Biochemist: How does this starting minibinder sit on its target, a DUF2288 domain-containing protein from Cyanophyceae?

Target: MSQDLKQELTDMLAPADWAWISPHANRGAVVVVDPQLDLVEVGMAIATDNTAAVNHWIAEALITKPSPLQLEVWDQAAKKQFQSLIVQPFVLVQEAPVHEN

Starting design: NPYEYMRLYRLYRRGELPRSERRRLIRRHVVSRRISRRLDGTPSADDGLDVDAIVDALSDAEREAILERVFPDAVPNFELFQLMRRRARR

Co-folded model of the target and the binder:
Amino acid sequence: MSQDLKQELTDMLAPADWAWISPHANRGAVVVVDPQLDLVEVGMAIATDNTAAVNHWIAEALITKPSPLQLEVWDQAAKKQFQSLIVQPFVLVQEAPVHEN
Amino acid sequence: NPYEYMRLYRLYRRGELPRSERRRLIRRHVVSRRISRRLDGTPSADDGLDVDAIVDALSDAEREAILERVFPDAVPNFELFQLMRRRARR
């Protein structure tokens, strides 16, 4: 049962440009997920109402709403790539790990 | 699942959404609002209360108001999903 949900969410992952995400951040739907977390695991916790996991990540600032400064920075880089996963009503985004460093 | 919300929206508009599905969507809205408030740093005293108790205490008018918000809030997210999916198809 939970493995079926995990596969379903994994199939729904997709890359998105900041330009696509920005309007949804402006309406407050975007949740930023720290790169150390697995985006699908976060989506599963939200979808199954795993309050303990979600509250823990919020307390550790591992999932956050975009800050105004962050939005300003990303607005200057409209082609910046994110992995995205929609778990209604949230748009979960995680910076793509494609750094040339 | 973005497709599921759109299917449920179609049923809702026709007056065909089963009561159990209405409750499930309302409950998810209550939970989602708690998450959003906590992310915003504006938690409510109600955030410690049992979610099912909150849902059971809602009036018919309050339940309908929530449903009227759930689906329009889901549409922009579905449009983003469709855009993402179009690029991912190769």

Structural biologist: Binder helix 2 covers the target's V54, I58 and F90, while helix 4 lies along the target's W20, H24 and I86. All structures and effects here are computed predictions, with no binding measured.

Biochemist: What does P to E at binder position 72 do?

Structural biologist: P72 has no lasting target contact. The replacement is predicted to boost binding greatly and is carried forward. E72 makes no steady contact either, but binder D73 gains a salt bridge to target R27. Removing proline may let helix 4 settle more favorably.

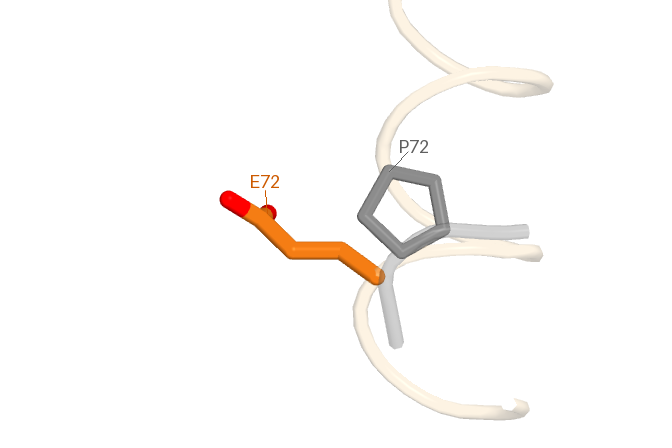
P to E at position 72, with old side chains gray, new ones orange and target residues blue throughout, though none is near enough here. The close-ups each come from a single predicted structure, whose polar contacts are dashed; the discussion ignores those that don't recur across predictions.

Biochemist: And R to Y at 38 with L to E at 80?

Structural biologist: R38 touches target N55 and I58; L80 nestles among target W20, H24, I86 and V91. Predicted binding is reduced relative to the best design so far. The binder shifts, Y38 keeps only N55, and E80 disengages. Charge probably suits that largely hydrophobic pocket poorly, though either replacement could contribute.

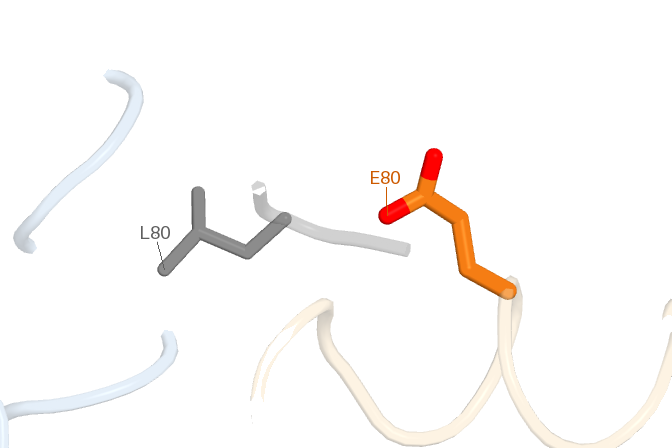
L to E at position 80, with the old binder superimposed on the new pose.

Biochemist: What about Y to F at 3 with L to M at 39?

Structural biologist: Y3 rests on target M12, and L39 on target V31, I58, I63, T64 and K65. The pair is predicted to be neutral. F3 only grazes M12, while M39 keeps leucine's partners, suggesting another flexible hydrophobic chain fits there.

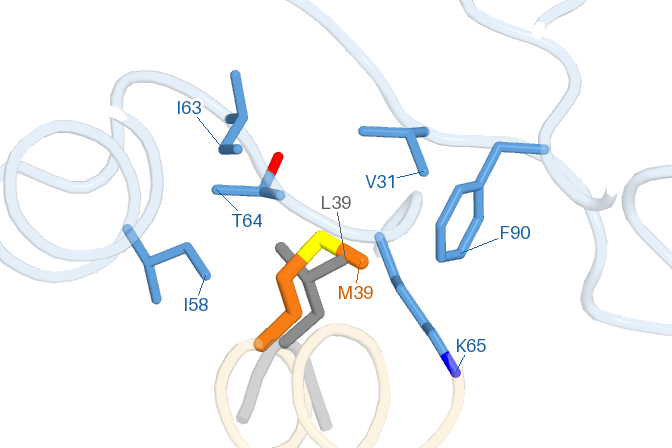
L to M at position 39, among target V31, I58, I63, T64 and K65.

Biochemist: Suppose we make L to Y at 83 and M to R at 84?

Structural biologist: L83 lies against target W20, and M84 against target A14, A16 and S84. This variant underperforms badly in silico. Y83 hydrogen-bonds to W20, and R84 to S84 and the target's M12 backbone, but binder R87 loses its salt bridge to target D17. The new bonds may not repay partly burying a charge.

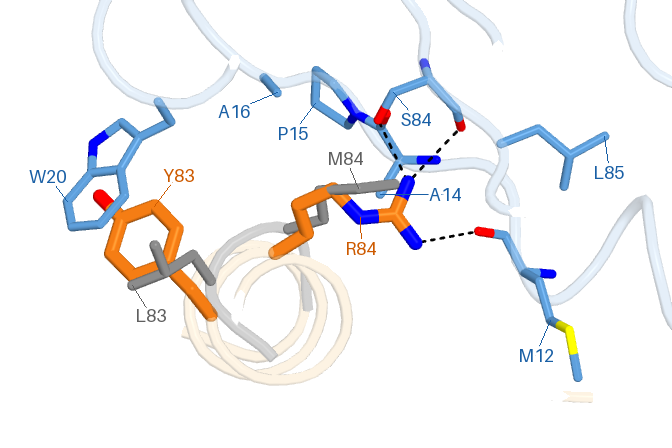
L to Y at position 83 and M to R at 84, near target M12, A14, A16, W20 and S84.

Biochemist: And M to K at 84 alone?

Structural biologist: Replacing the methionine on that alanine patch is predicted to impair binding severely. K84 still reaches both alanines, touches target W20 and hydrogen-bonds to target S84, so the likely problem is charge on a mostly nonpolar surface.

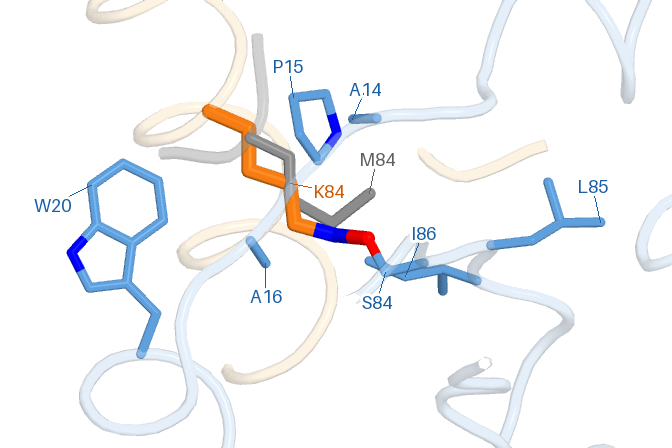
M to K at position 84, beside target A14, A16, W20 and S84.

Biochemist: How about L to M at 80 with R to E at 85?

Structural biologist: L80 fills its pocket, and R85 hydrogen-bonds to the target's D11 backbone. The combination is predicted to be deleterious. M80 exchanges target W20 and I86 for I21, and E85 has no lasting partner. Either loss might explain it.

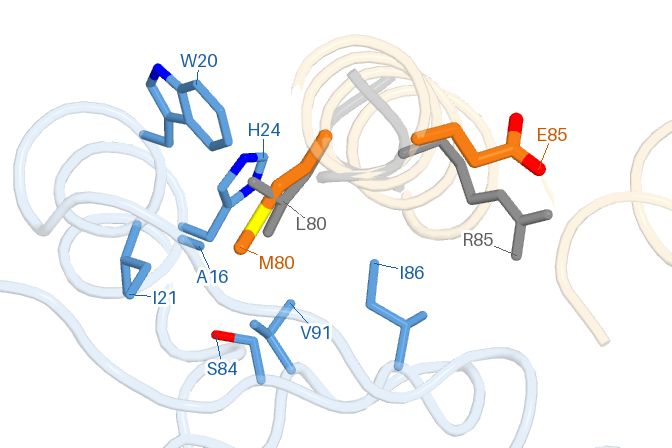
L to M at position 80 and R to E at 85, with target W20, I21, H24, I86 and V91.

Biochemist: What if P to T at 76 accompanies M to K at 84?

Structural biologist: P76 leans on target R27, and M84 on the alanine patch. Predicted binding is sharply reduced. T76 retains its partner, while K84 only brushes target A14. Given its effect alone, lysine is the likely cause.

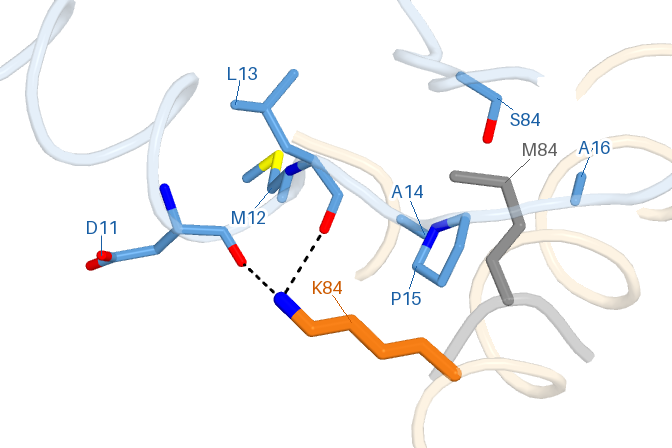
M to K at position 84, near target M12, A14, A16 and S84.

Biochemist: And L to E at 83?

Structural biologist: L83 contacts target W20, and this replacement is predicted to diminish binding. E83 hardly reaches the ring, and binder D73 loses its salt bridge. A carboxylate is probably a poor partner for an electron-rich aromatic face.

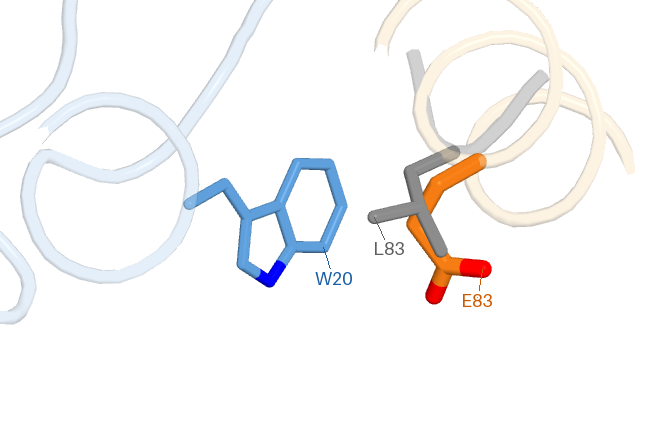
L to E at position 83, beside target W20.

Biochemist: What happens with S to A at 32 and L to A at 80?

Structural biologist: S32 touches target P89 and F90, while L80 occupies the pocket. The variant is predicted to be strongly deleterious. A32 preserves those contacts, but A80 merely skims target H24, which points to an underfilled pocket.

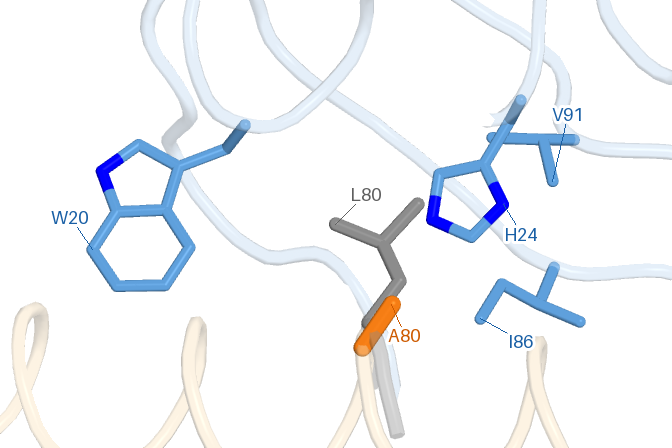
L to A at position 80, among target W20, H24, I86 and V91.

Biochemist: And L to Y at 80?

Structural biologist: Exchanging that same pocket leucine leaves predicted binding greatly reduced. Y80 keeps its partners and adds a hydrogen bond to target S84, which binder M84 stops touching. The contacts alone hardly explain the drop; the larger ring may crowd the site.

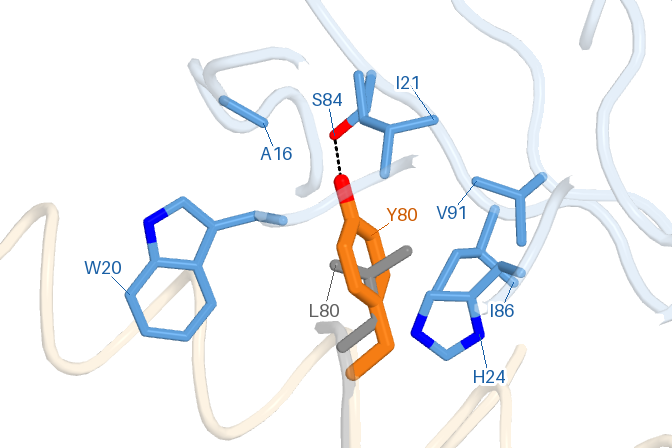
L to Y at position 80, among target W20, H24, S84, I86 and V91.

Biochemist: What of N to D at 77 with F to I at 78?

Structural biologist: N77 hydrogen-bonds to the target's R27, Q88 and P89 backbone; F78 just grazes Q88. The pair is predicted to impair binding heavily. D77 forms a salt bridge with R27 but loses the bonds to Q88 and P89, and I78 holds no steady contact. Asparagine's amide can donate hydrogen bonds where aspartate cannot, which probably matters.

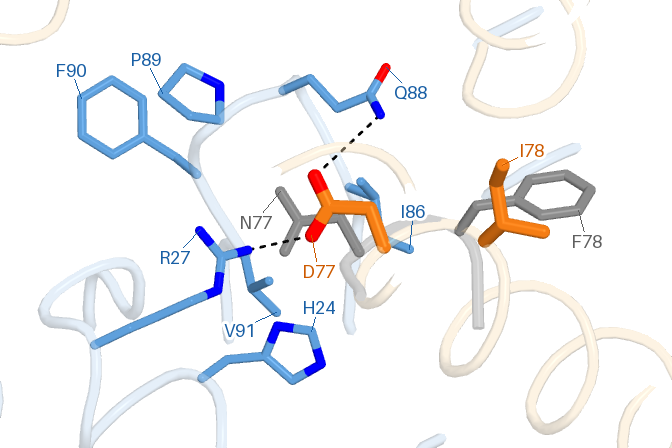
N to D at position 77 and F to I at 78, near target R27, I86, Q88 and P89.

Biochemist: How does D to N at 40 fare?

Structural biologist: D40 forms a salt bridge with target K65. Predicted binding is essentially unchanged. N40 scarcely meets K65, and binder S36 loses its hydrogen bond there, so these polar links seem dispensable.

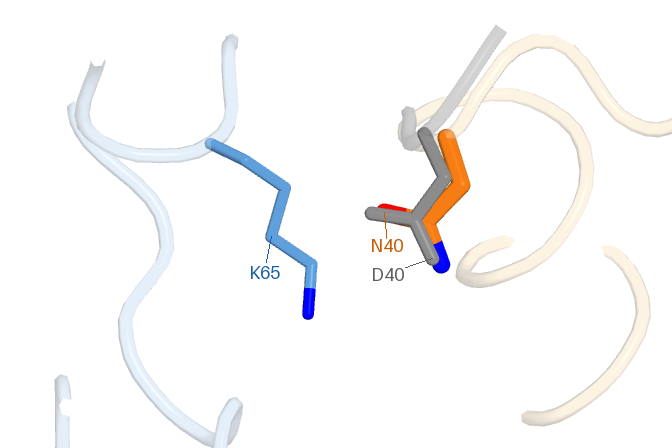
D to N at position 40, beside target K65.

Biochemist: And A to Y at 74 with N to P at 77?

Structural biologist: A74's backbone bonds to target Q88, beside N77's network. In silico, this variant underperforms by a wide margin. The binder repositions, with Y74 against Q88 and P77 only brushing target I86. Proline lacks asparagine's side-chain amide and may distort the helix, though tyrosine could contribute.

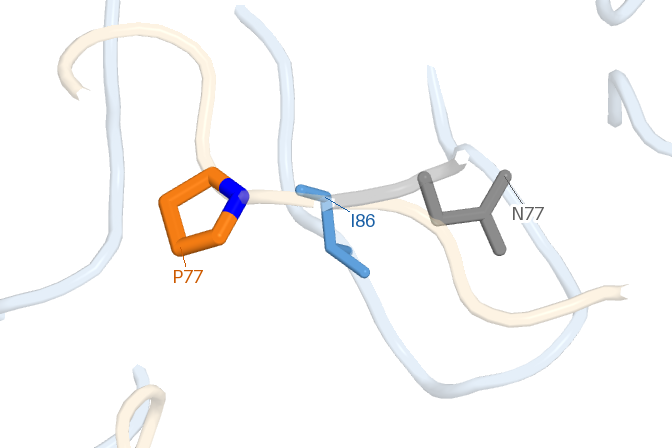
N to P at position 77 near target I86, with the old binder superimposed on the new pose.

Biochemist: What about R to L at 38 with A to S at 88?

Structural biologist: R38 hydrogen-bonds to target N55 and touches I58; A88 has no regular partner. Together the replacements are predicted to be neutral. L38 keeps I58 and S88 skims target A14, suggesting the N55 bond adds little.

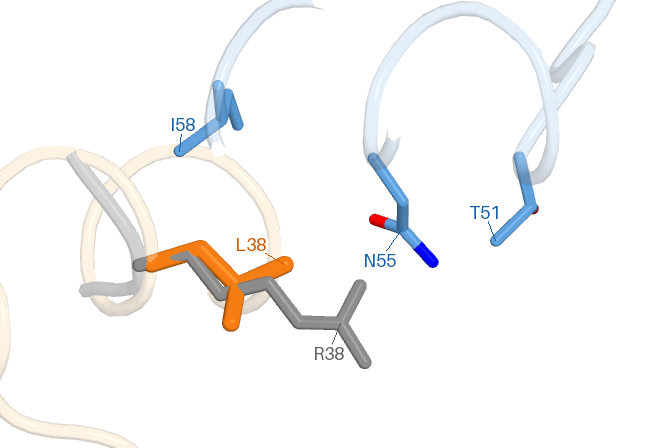
R to L at position 38, near target T51, N55 and I58.

Biochemist: And E to A at 68 with L to R at 83?

Structural biologist: E68 has no steady target contact, while L83 meets target W20. This variant is predicted to improve binding and becomes the best design so far. A68 remains without a partner, and R83 lies against W20. A cation–aromatic attraction would fit glutamate's opposite effect, but alanine might also stabilize the helix.

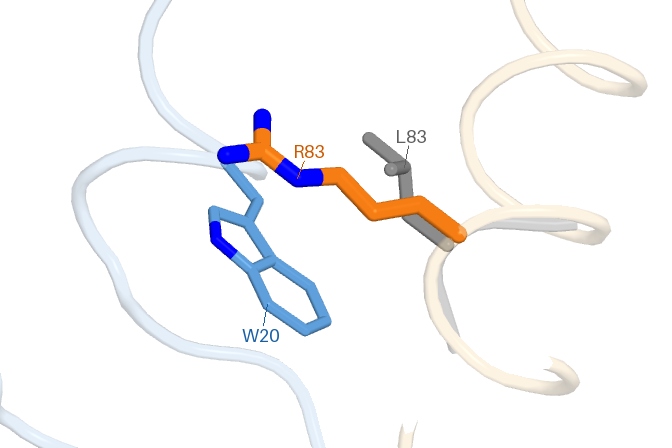
L to R at position 83, beside target W20.

Biochemist: What follows from R to H at 28 with P to A at 76?

Structural biologist: R28 bonds to the target's I46 and Q88 backbones, and P76 touches target R27. The pair is predicted to be beneficial, and both are kept. H28 touches I46, retains the Q88 bond and adds one to target D49. A76 makes only glancing contact, but binder D73 and N77 gain packing against target P89 and I86, respectively. Either the new bond or a more relaxed helix could help.

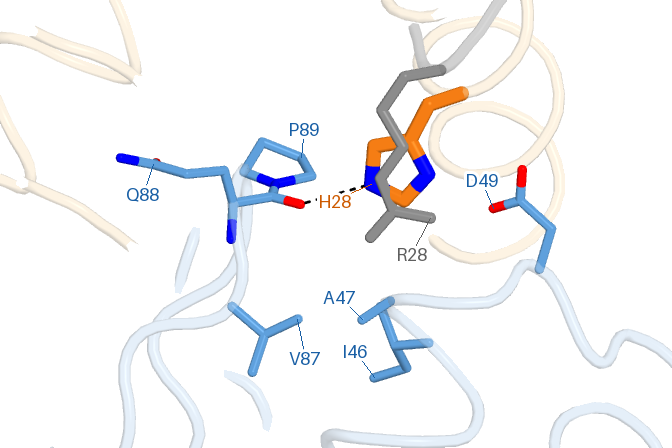
R to H at position 28, near target I46, D49 and Q88.

Biochemist: And R to L at 38 by itself?

Structural biologist: R38 still meets target N55 and I58. Predicted binding stays about the same. L38 touches both without the hydrogen bond, so packing apparently suffices.

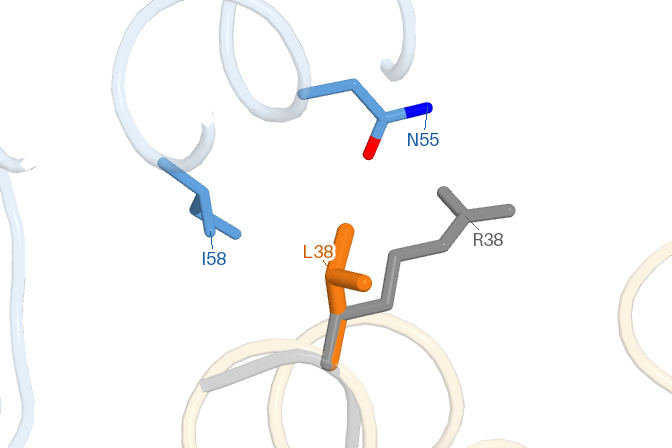
R to L at position 38, beside target N55 and I58.

Biochemist: What about H to R at 28 with R to A at 87?

Structural biologist: H28 contacts target I46, D49 and Q88; R87 pairs with target D17 and touches W20. The predicted effect is neutral. R28 engages target I46 and A47, and A87 keeps only W20. Unless the effects cancel, neither histidine nor that salt bridge is essential.

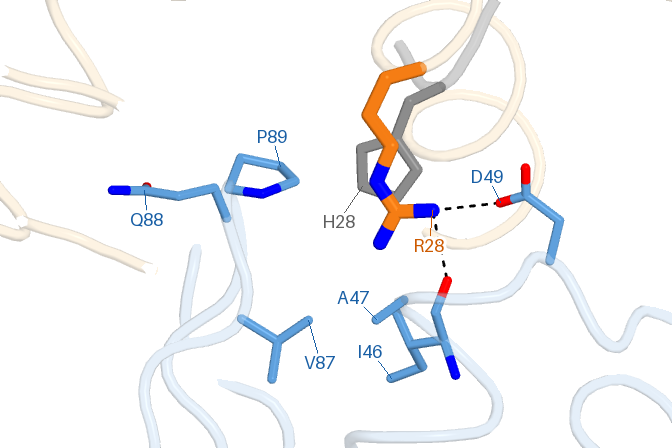
H to R at position 28, near target I46, A47, D49 and Q88.

Biochemist: Which design is best overall?

Structural biologist: The one carrying H28, A68, E72, A76 and R83, which far outperforms the start in silico: NPYEYMRLYRLYRRGELPRSERRRLIRHHVVSRRISRRLDGTPSADDGLDVDAIVDALSDAEREAILARVFEDAVANFELFQRMRRRARR

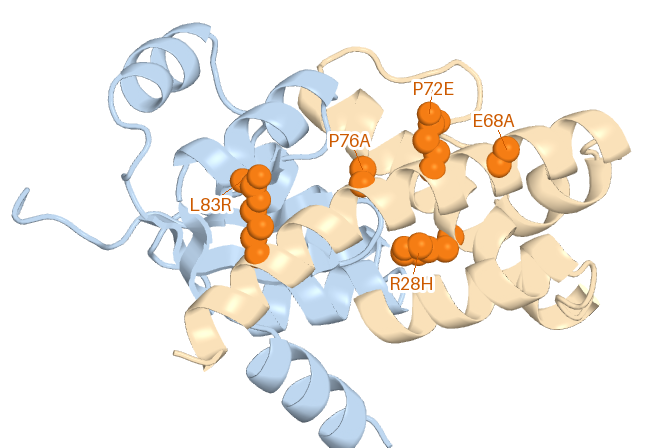
The final complex, with the target pale blue, the binder pale orange and side chains changed from the start as orange spheres.

Biochemist: What does this target want from a binder?

Structural biologist: The predictions favor leucine at binder position 80 in the pocket by target W20 and I86, methionine at 84 on the alanine patch, and probably asparagine at 77 for its hydrogen bonds. They favor glutamate over proline at 72 and, with paired replacements as the only evidence, alanine at 76 and arginine at 83. Helix 2 supplies hydrophobic contact through I35 and L39, while its polar links at 38 and 40 appear negotiable. They disfavor positive charge at 84, glutamate at 83, and smaller, bulkier or charged residues at 80, even when a new hydrogen bond forms.